# An antibody Fv against 4a-hydroxytetrahydrobiopterin dehydratase

The target, 4a-hydroxytetrahydrobiopterin dehydratase from Cytophagia: MMWETKENKLYKKFKFADFTQAIKFINQIAELANLVNHHPSILNNYNVVEIWLCTHDDNNQITAKDHELANMINEIK

The starting Fv: VH: QVQLQESGPGLVKPSETLSLTCAVSGYSINRKYYLGWIRQPPGKGLEWIGSIYGLRRTNYNPSLKSRVTISVDTSKNQFSLKLSSVTAADTAVYYCAGRLLELYYEENWGQGTLVTVSS VL: QSVLTQPPSVSAAPGQKVTISCSGSSSNIGYSFVSWYQQLPGTAPKKLIYDNSKRLSGIPDRFSGSKSGTSATLGITGLQTGDEADYYCGTLDDKNRWVFGGGTKLEIK

Predicted complex (target, then binder):
């Protein structure tokens, strides 16, 4: 599933086998977010993780920074 | 100030491996850097070869992926390009470039080095 | 050849303006954001514009950029002889790959 534009943010939903895998994924996102110094909104419900990206410093609009992080998140297995 | 400088042989024989090094000054390469190689055949446009970030996460141009390796040597503050099985089509000016991952809009380029593939 | 399409050349007189087009697809320009580069003869490319329309520090406001759909445009006003260069568009596609235009040669006549 591609990232979609939702209320002026990049959005994607990820589903895992169980909660442990969902939390592992979230920790991998945290590592990437800290490397780029750009942090998403994350909602976790059991085995589902929803991610929203925008650039707060640019009036909460989507920038190339959001797309770069989105692509890096897609590369997490 | 930050400087990147390409180095390596200017002439490579067909079927051999093109090997270039980019020396970085002005910062120490670490996990927070995005580093890349771009080439430009004489009189033609720019072609992205590949990038490395987080010291080991690589992404390569699909048309070159089977022949390309990019790696980092933090002890020498350098990163490298190897392109195997070269042909005359690989003749180009090769540029290295680098930036902090968080500074997605800003990058520094080396001056470029011409590599000619010829017998 | 190049993933993004640019006219091979444009020309104008000093003091006039030009626009340089860059055409792509939904997987690159339509997905992401466009940067513009200037390459003076014998030098490495220099980024002018990022995020479609934002200028890097030190770039004069006579350089402007815009994006519509799968196309982007670089505008240059008040042309000076020092603007004679090759200009490239570039973007990050939906597979985290950098793609460039074929370049546009600007001649000041």
């Amino acid at each position: 599933m591609m990232w979609e534009t939702k209320e002026n943010k990049l959005y994607k939903k990820f589903k895992f086998a169980d909660f442990t895998q969902a939390i592992k994924f979230i920790n991998q996102i945290a590592e990437l977010a800290n490397l780029v110094n750009h942090h998403p909104s994350i909602l976790n419900n059991y085995n589902v993780v929803e991610i929203w990206l925008c650039t707060h410093d640019d009036n909460n609009q989507i920038t190339a920074k959001d797309h770069e992080l989105a692509n890096m998140i897609n590369e997490i297995k | 100030q930050v400087q990147l400088q390409e180095s390596g042989p200017g002439l490579v024989k067909p079927s051999e491996t093109l090997s270039l090094t980019c020396a970085v000054s002005g910062y120490s390469i670490n996990r927070k850097y995005y580093l890349g190689w771009i080439r430009q055949p004489p009189g033609k446009g720019l072609e992205w070869i590949g990038s490395i970030y987080g010291l080991r996460r690589t992404n390569y141009n699909p048309s070159l992926k089977s022949r390309v390796t990019i790696s980092v040597d933090t002890s020498k503050n350098q990163f490298s390009l190897k392109l195997s099985s070269v042909t005359a089509a690989d003749t180009a000016v090769y540029y290295c470039a680098g930036r902090l991952l968080e500074l997605y809009y800003e990058e520094n380029w080396g001056q470029g080095t011409l590599v000619t593939v010829s017998s | 050849q190049s993933v993004l399409t640019q006219p091979p050349s444009v020309s104008a007189a000093p003091g006039q303006k030009v626009t340089i087009s860059c055409s792509g697809s939904s997987s690159n320009i339509g997905y992401s954001f466009v940067s513009w580069y200037q390459q003076l003869p014998g030098t490495a490319p220099k980024k002018l514009i990022y995020d479609n329309s934002k200028r890097l520090s030190g770039i004069p406001d006579r350089f402007s950029g815009s994006k519509s759909g799968t196309s982007a445009t670089l505008g240059i006003t008040g042309l000076q002889t020092g603007d004679e260069a090759d200009y490239y568009c570039g973007t990050l596609d939906d597979k985290n790959r950098w793609v460039f235009g074929g370049g546009t040669k600007l001649e000041i006549k």

The site is largely helical, spanning target Glu31 to Val36 and Ala64 to Glu75, with loop residues Asn37 and Thr63 alongside. Binder residues carry H: for the heavy chain or L: for the light chain, while target residues have no prefix. Numbering is sequential along each chain.

Every structure and binding effect described here is computed, not measured. Each variant is built on and compared with the template, the best design so far.

## Around target Ala64 and Glu68

Problem: What do H:Arg57Met, H:Tyr104Glu and L:Lys54Arg do to the starting design?

Solution: They are predicted to weaken binding greatly. In the template, H:Tyr104 packs against Ala64 and Lys65, L:Lys54 forms a salt bridge with Asp58, and H:Arg57 grazes Glu31 and Leu32. The variant has no reliable pose, so its contacts are unknown. Trading an aromatic packing surface for a carboxylate is a plausible cost.

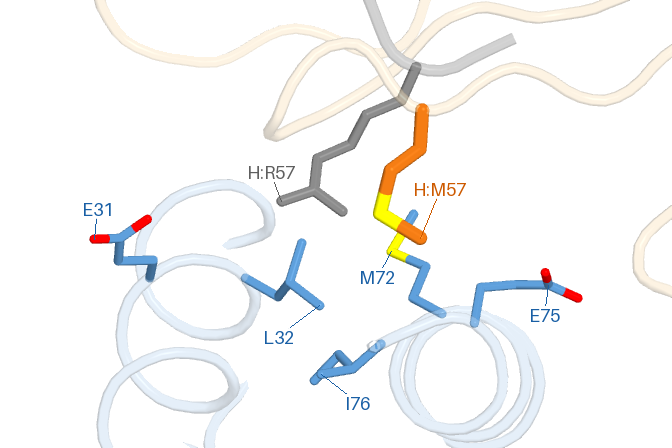
H:Arg57Met near target Glu31, Leu32 and Met72, with the old side chain gray, the new one orange and target residues blue. The close-ups each come from a single predicted structure, whose polar contacts are dashed; the text counts only contacts that most of the models share.

Problem: How does the combination of H:Arg99Tyr, L:Lys54Arg and L:Leu92Ile fare?

Solution: Predicted binding is far weaker, with no dependable pose. The template meets Glu68 from both chains, through a salt bridge from H:Arg99 and packing from L:Leu92. Tyrosine cannot supply that positive charge, which may matter more than the two conservative edits.

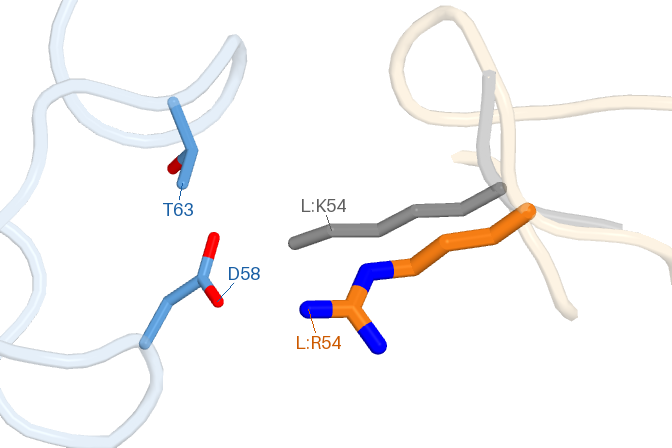
L:Lys54Arg beside target Asp58 and Thr63, with the variant laid onto the template's pose.

Problem: What follows from H:Lys32Leu, H:Arg99Pro and L:Leu92Phe?

Solution: This set is predicted to weaken binding sharply, and the model cannot place it confidently. H:Lys32 only brushes Leu35, so suspicion falls on the edits facing Glu68. Proline removes the salt bridge and constrains the CDR-H3 backbone, while phenylalanine brings a bulky ring toward the acid.

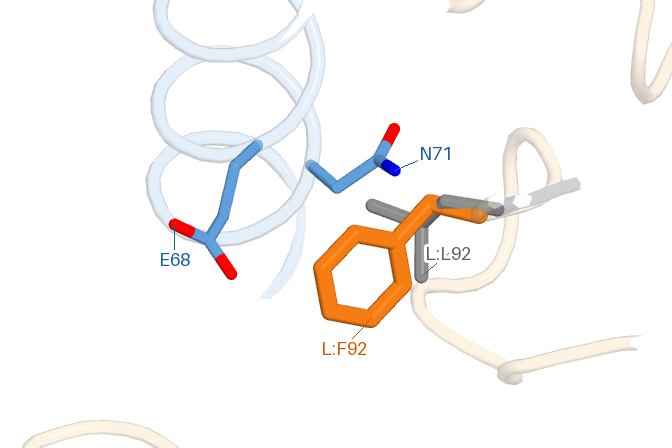
L:Leu92Phe near target Glu68 and Asn71, with the variant superposed on the template's pose.

Problem: What is the effect of H:Tyr104Glu, L:Phe33Tyr and L:Lys54Leu?

Solution: A large weakening of binding is predicted, and the pose is uncertain. The template's L:Phe33 rests on Ile62, Thr63, Ala64 and His67, next to the patch covered by H:Tyr104. The variant alters both rings and removes the charge that pairs with Asp58. Any of these changes could contribute.

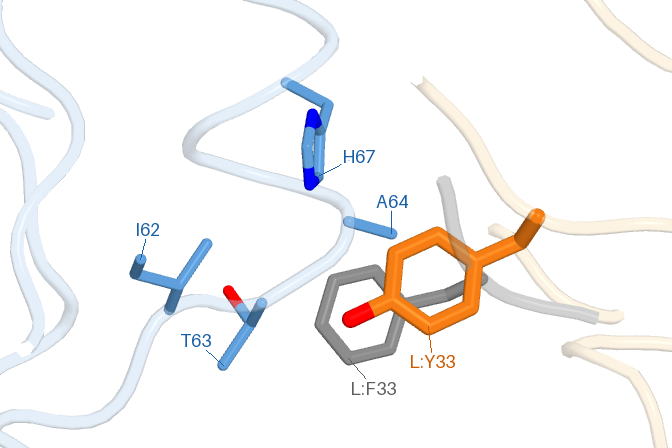
L:Phe33Tyr with target Ile62, Thr63, Ala64 and His67.

Problem: And if H:Tyr104Glu is paired with L:Phe33Ser?

Solution: The pair is also predicted to weaken binding severely, leaving no trustworthy pose. Both rings over Ala64 become smaller polar groups, probably leaving its methyl group poorly covered. H:Tyr104Glu recurs as a suspect, although it never appears alone.

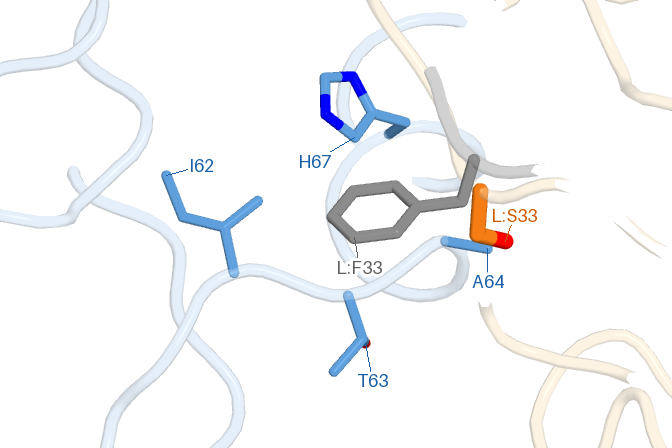
L:Phe33Ser by target Ile62, Thr63, Ala64 and His67, with the variant laid onto the template's pose.

## Around target Leu35 and Asn71

Problem: What do H:Glu102Phe, L:Ser32Asn and L:Asn96Gln bring?

Solution: Binding is predicted to weaken, and no convincing pose emerges. In the template, H:Glu102 lies against Val36 and Asn37 and makes a backbone hydrogen bond with Lys65. L:Asn96 packs on Asn71, and L:Ser32 just reaches His67. All three replacements are larger, so crowding is one possible cause.

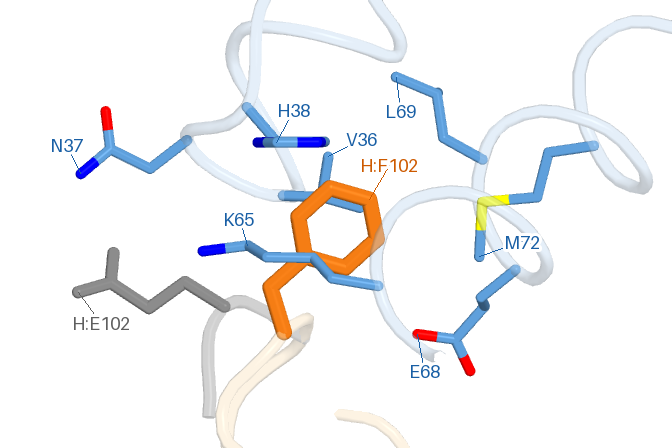
H:Glu102Phe among target Val36, Asn37, Lys65 and Glu68, with the variant overlaid on the template's pose.

Problem: How do H:Arg31Phe, H:Tyr53Phe and H:Arg99Asn compare with the template?

Solution: The prediction is much weaker binding, without a settled pose. The edits remove the charges behind the salt bridges from H:Arg31 to Glu31 and from H:Arg99 to Glu68. H:Tyr53, which packs on Met72, loses only its hydroxyl. With tyrosine, proline and asparagine all faring badly in place of H:Arg99, its charge looks important.

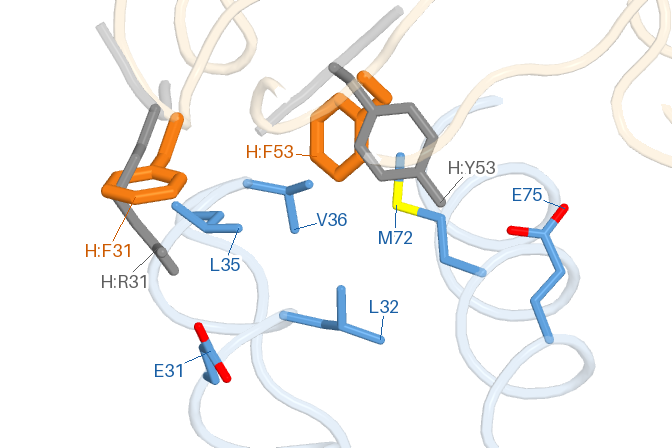
H:Tyr53Phe and H:Arg31Phe near target Glu31, Leu35 and Met72, with the variant laid onto the template's pose.

Problem: What happens with H:Arg31Tyr, L:Ser32Glu and L:Asn96Asp?

Solution: Together they are predicted to weaken binding greatly. No reliable pose shows why, but charge offers an explanation. The variant drops the arginine that pairs with Glu31 and adds acids at positions beside His67 and Asn71, on a helix that already carries Glu68 and Glu75.

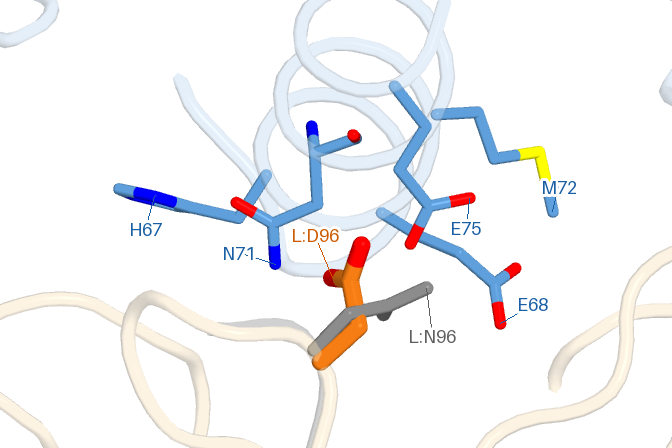
L:Asn96Asp near target Glu68, Asn71 and Glu75, with the variant superposed on the template's pose.

Problem: What is the result of H:Arg31Glu with L:Leu92Gln?

Solution: These edits are predicted to strengthen binding greatly, and the variant becomes the template. L:Gln92 hydrogen-bonds to Glu68, where leucine only packed, and an amide plausibly suits a carboxylate better. H:Glu31 gives up the salt bridge with target Glu31 but still packs on Leu35, which H:Tyr53 now also reaches. That salt bridge appears dispensable, though neither edit can be credited separately.

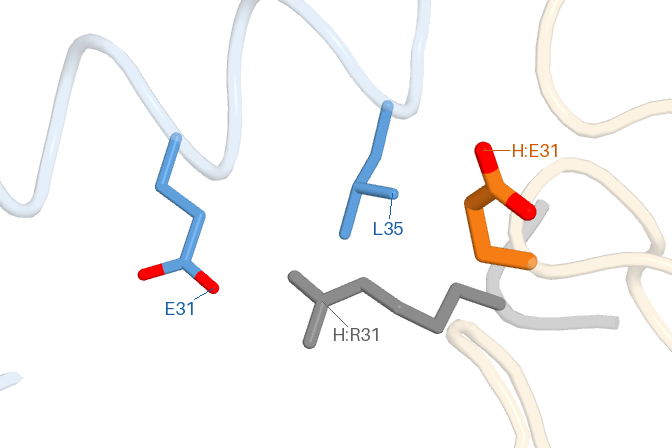
H:Arg31Glu with target Glu31 and Leu35.

Problem: On this template, what do H:Tyr53Ser, H:Arg57Tyr and L:Asn96Tyr do?

Solution: Predicted binding falls steeply, and the pose becomes unreliable. In the template, H:Tyr53 covers Leu35 and Met72, and H:Arg57 now forms a salt bridge with target Glu31. L:Asn96 packs on Glu68 and Asn71, hydrogen-bonding to the backbone of the first and to the second as well. Serine is probably too small for the hydrophobic patch, and neither new tyrosine reproduces the charge or amide it replaces.

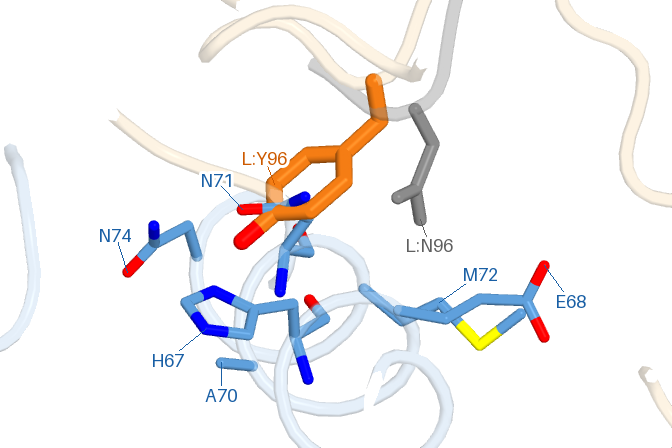
L:Asn96Tyr by target Glu68, Asn71 and Met72, with the variant laid onto the template's pose.

## Around target His67 and the interface rim

Problem: How does the design respond to L:Ile29Arg, L:Phe33Ala and L:Trp98Leu?

Solution: Binding is predicted to strengthen, so all three edits enter the template. L:Ala33 keeps only the Ala64 contact from phenylalanine's broad footprint. L:Arg29 reaches Met2, where isoleucine had no steady contact, and L:Leu98 stays out of steady contact, as tryptophan did.

Elsewhere, L:Lys95 gains a salt bridge with Glu75. However, H:Tyr53 leaves Leu35, and L:Tyr31 loses its packing on His67 and its hydrogen bond to Asn71. The new salt bridge may outweigh these losses, and the ring of L:Phe33 is evidently not essential.

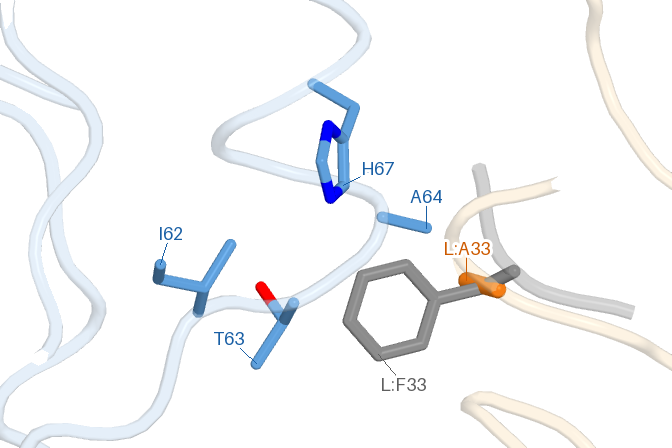
L:Phe33Ala with target Ile62, Thr63, Ala64 and His67.

Problem: What comes of H:Tyr34Leu, H:Leu103Ile and H:Glu106Lys?

Solution: The set is predicted to strengthen binding and is carried into the template. None of the old residues touches the target steadily, and among the new ones only H:Leu34 grazes Glu68. H:Tyr53 regains Leu35. Direct contacts explain little here, so the gain may come from loop shape or from added positive charge facing an acidic site.

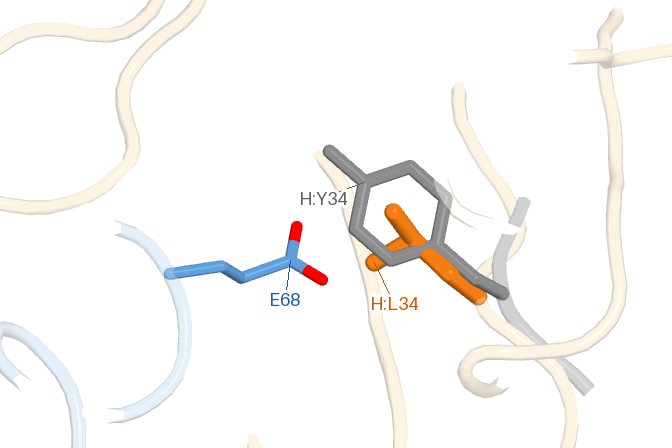
H:Tyr34Leu near target Glu68.

Problem: What do L:Tyr31Lys, L:Asp94Asn and L:Asn96Asp change?

Solution: They are predicted to weaken binding greatly. In the template, L:Tyr31 again packs on His67 and makes a backbone hydrogen bond with it, while L:Asn96 holds Glu68 and Asn71. Neither replacement keeps a steady contact. The pose shifts, and L:Asn94 packs on Met2, whereas aspartate brushed Asn71.

L:Gln92 switches its hydrogen bond to the backbone of Glu68, and H:Arg57 settles on Leu32, but the Glu75 salt bridge and the packing of H:Tyr53 on Leu35 are lost. Repulsion between L:Asp96 and Glu68 may contribute.

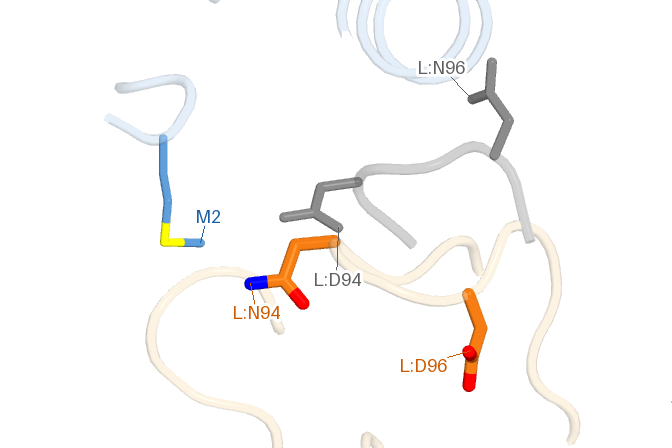
L:Asn96Asp and L:Asp94Asn with target Met2, the template being laid onto the variant's pose.

Problem: How do H:Arg57Trp, L:Arg29Leu and L:Asp93Trp fare?

Solution: Far weaker binding is predicted, with no credible pose. The template's contacts here are modest: H:Arg57 skims Glu31 and Leu32, L:Arg29 no longer has a steady partner, and L:Asp93 makes a backbone hydrogen bond with Asn71. The tryptophans may crowd the interface or distort their loops, and losing the arginines may reduce attraction to the acidic surface.

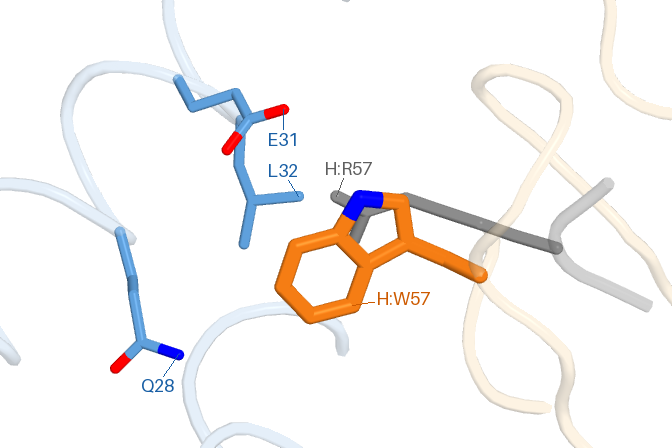
H:Arg57Trp near target Gln28, Glu31 and Leu32.

Problem: What is the effect of H:Glu102Met, H:Tyr104Gln and L:Gly30Ile?

Solution: The variant is predicted to weaken binding sharply. H:Glu102 packs on and hydrogen-bonds to Asn37, whereas methionine lies against Val36, Lys65, Glu68 and Leu69, with a backbone hydrogen bond to Glu68. H:Gln104 keeps Ala64 and hydrogen-bonds to Glu68, but gives up tyrosine's packing on Thr63 and Lys65. L:Ile30 loses glycine's faint contact with His67.

H:Tyr53 also leaves Leu35, and the Glu75 salt bridge breaks. The new contacts apparently cannot make up for those they displace.

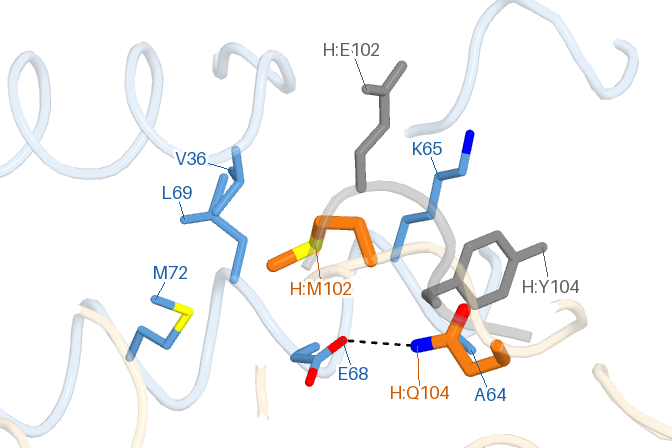
H:Glu102Met and H:Tyr104Gln among target Val36, Ala64, Lys65 and Glu68, with the template laid onto the variant's pose.

## The whole interface

The best design carries H:Arg31Glu, H:Tyr34Leu, H:Leu103Ile, H:Glu106Lys, L:Ile29Arg, L:Phe33Ala, L:Leu92Gln and L:Trp98Leu. It is predicted to bind far more strongly than the starting Fv, and its interface is modelled with confidence.

Its sequence: VH: QVQLQESGPGLVKPSETLSLTCAVSGYSINEKYLLGWIRQPPGKGLEWIGSIYGLRRTNYNPSLKSRVTISVDTSKNQFSLKLSSVTAADTAVYYCAGRLLEIYYKENWGQGTLVTVSS VL: QSVLTQPPSVSAAPGQKVTISCSGSSSNRGYSAVSWYQQLPGTAPKKLIYDNSKRLSGIPDRFSGSKSGTSATLGITGLQTGDEADYYCGTQDDKNRLVFGGGTKLEIK

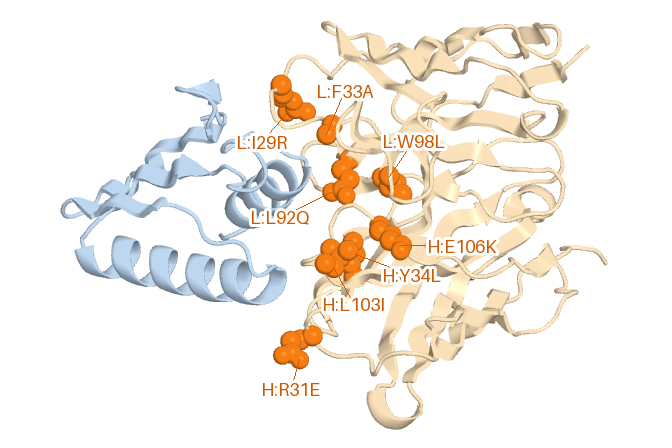
The final complex, with the target pale blue, the binder pale orange and side chains that differ from the start as orange spheres.

Because the edits come in groups, the preferences at single positions are inferences. Along the target's Glu68 to Glu75 stretch, the predictions favor positive charges and neutral amides. H:Arg99 and L:Gln92 meet Glu68, L:Asn96 spans Glu68 and Asn71, and L:Lys95 pairs with Glu75. L:Asp93 adds a backbone hydrogen bond with Asn71.

On the hydrophobic patch of Leu35, Val36 and Met72, they favor the ring of H:Tyr53 and the aliphatic H:Leu101, with polar H:Glu102 beside Asn37. Across Thr63 to His67, they favor tyrosines at H:104 and L:31, along with the hydrogen bond from L:Asp51 to the backbone of Ala64. Alanine suffices at L:33, and H:31 needs no positive charge.

The predictions argue against removing the charge of H:Arg99, putting an acid or a larger residue at L:96, or exchanging the interface tyrosines for nonaromatic polar side chains. They also disfavor the variants that put hydrophobic residues in place of H:Arg57 or H:Glu102.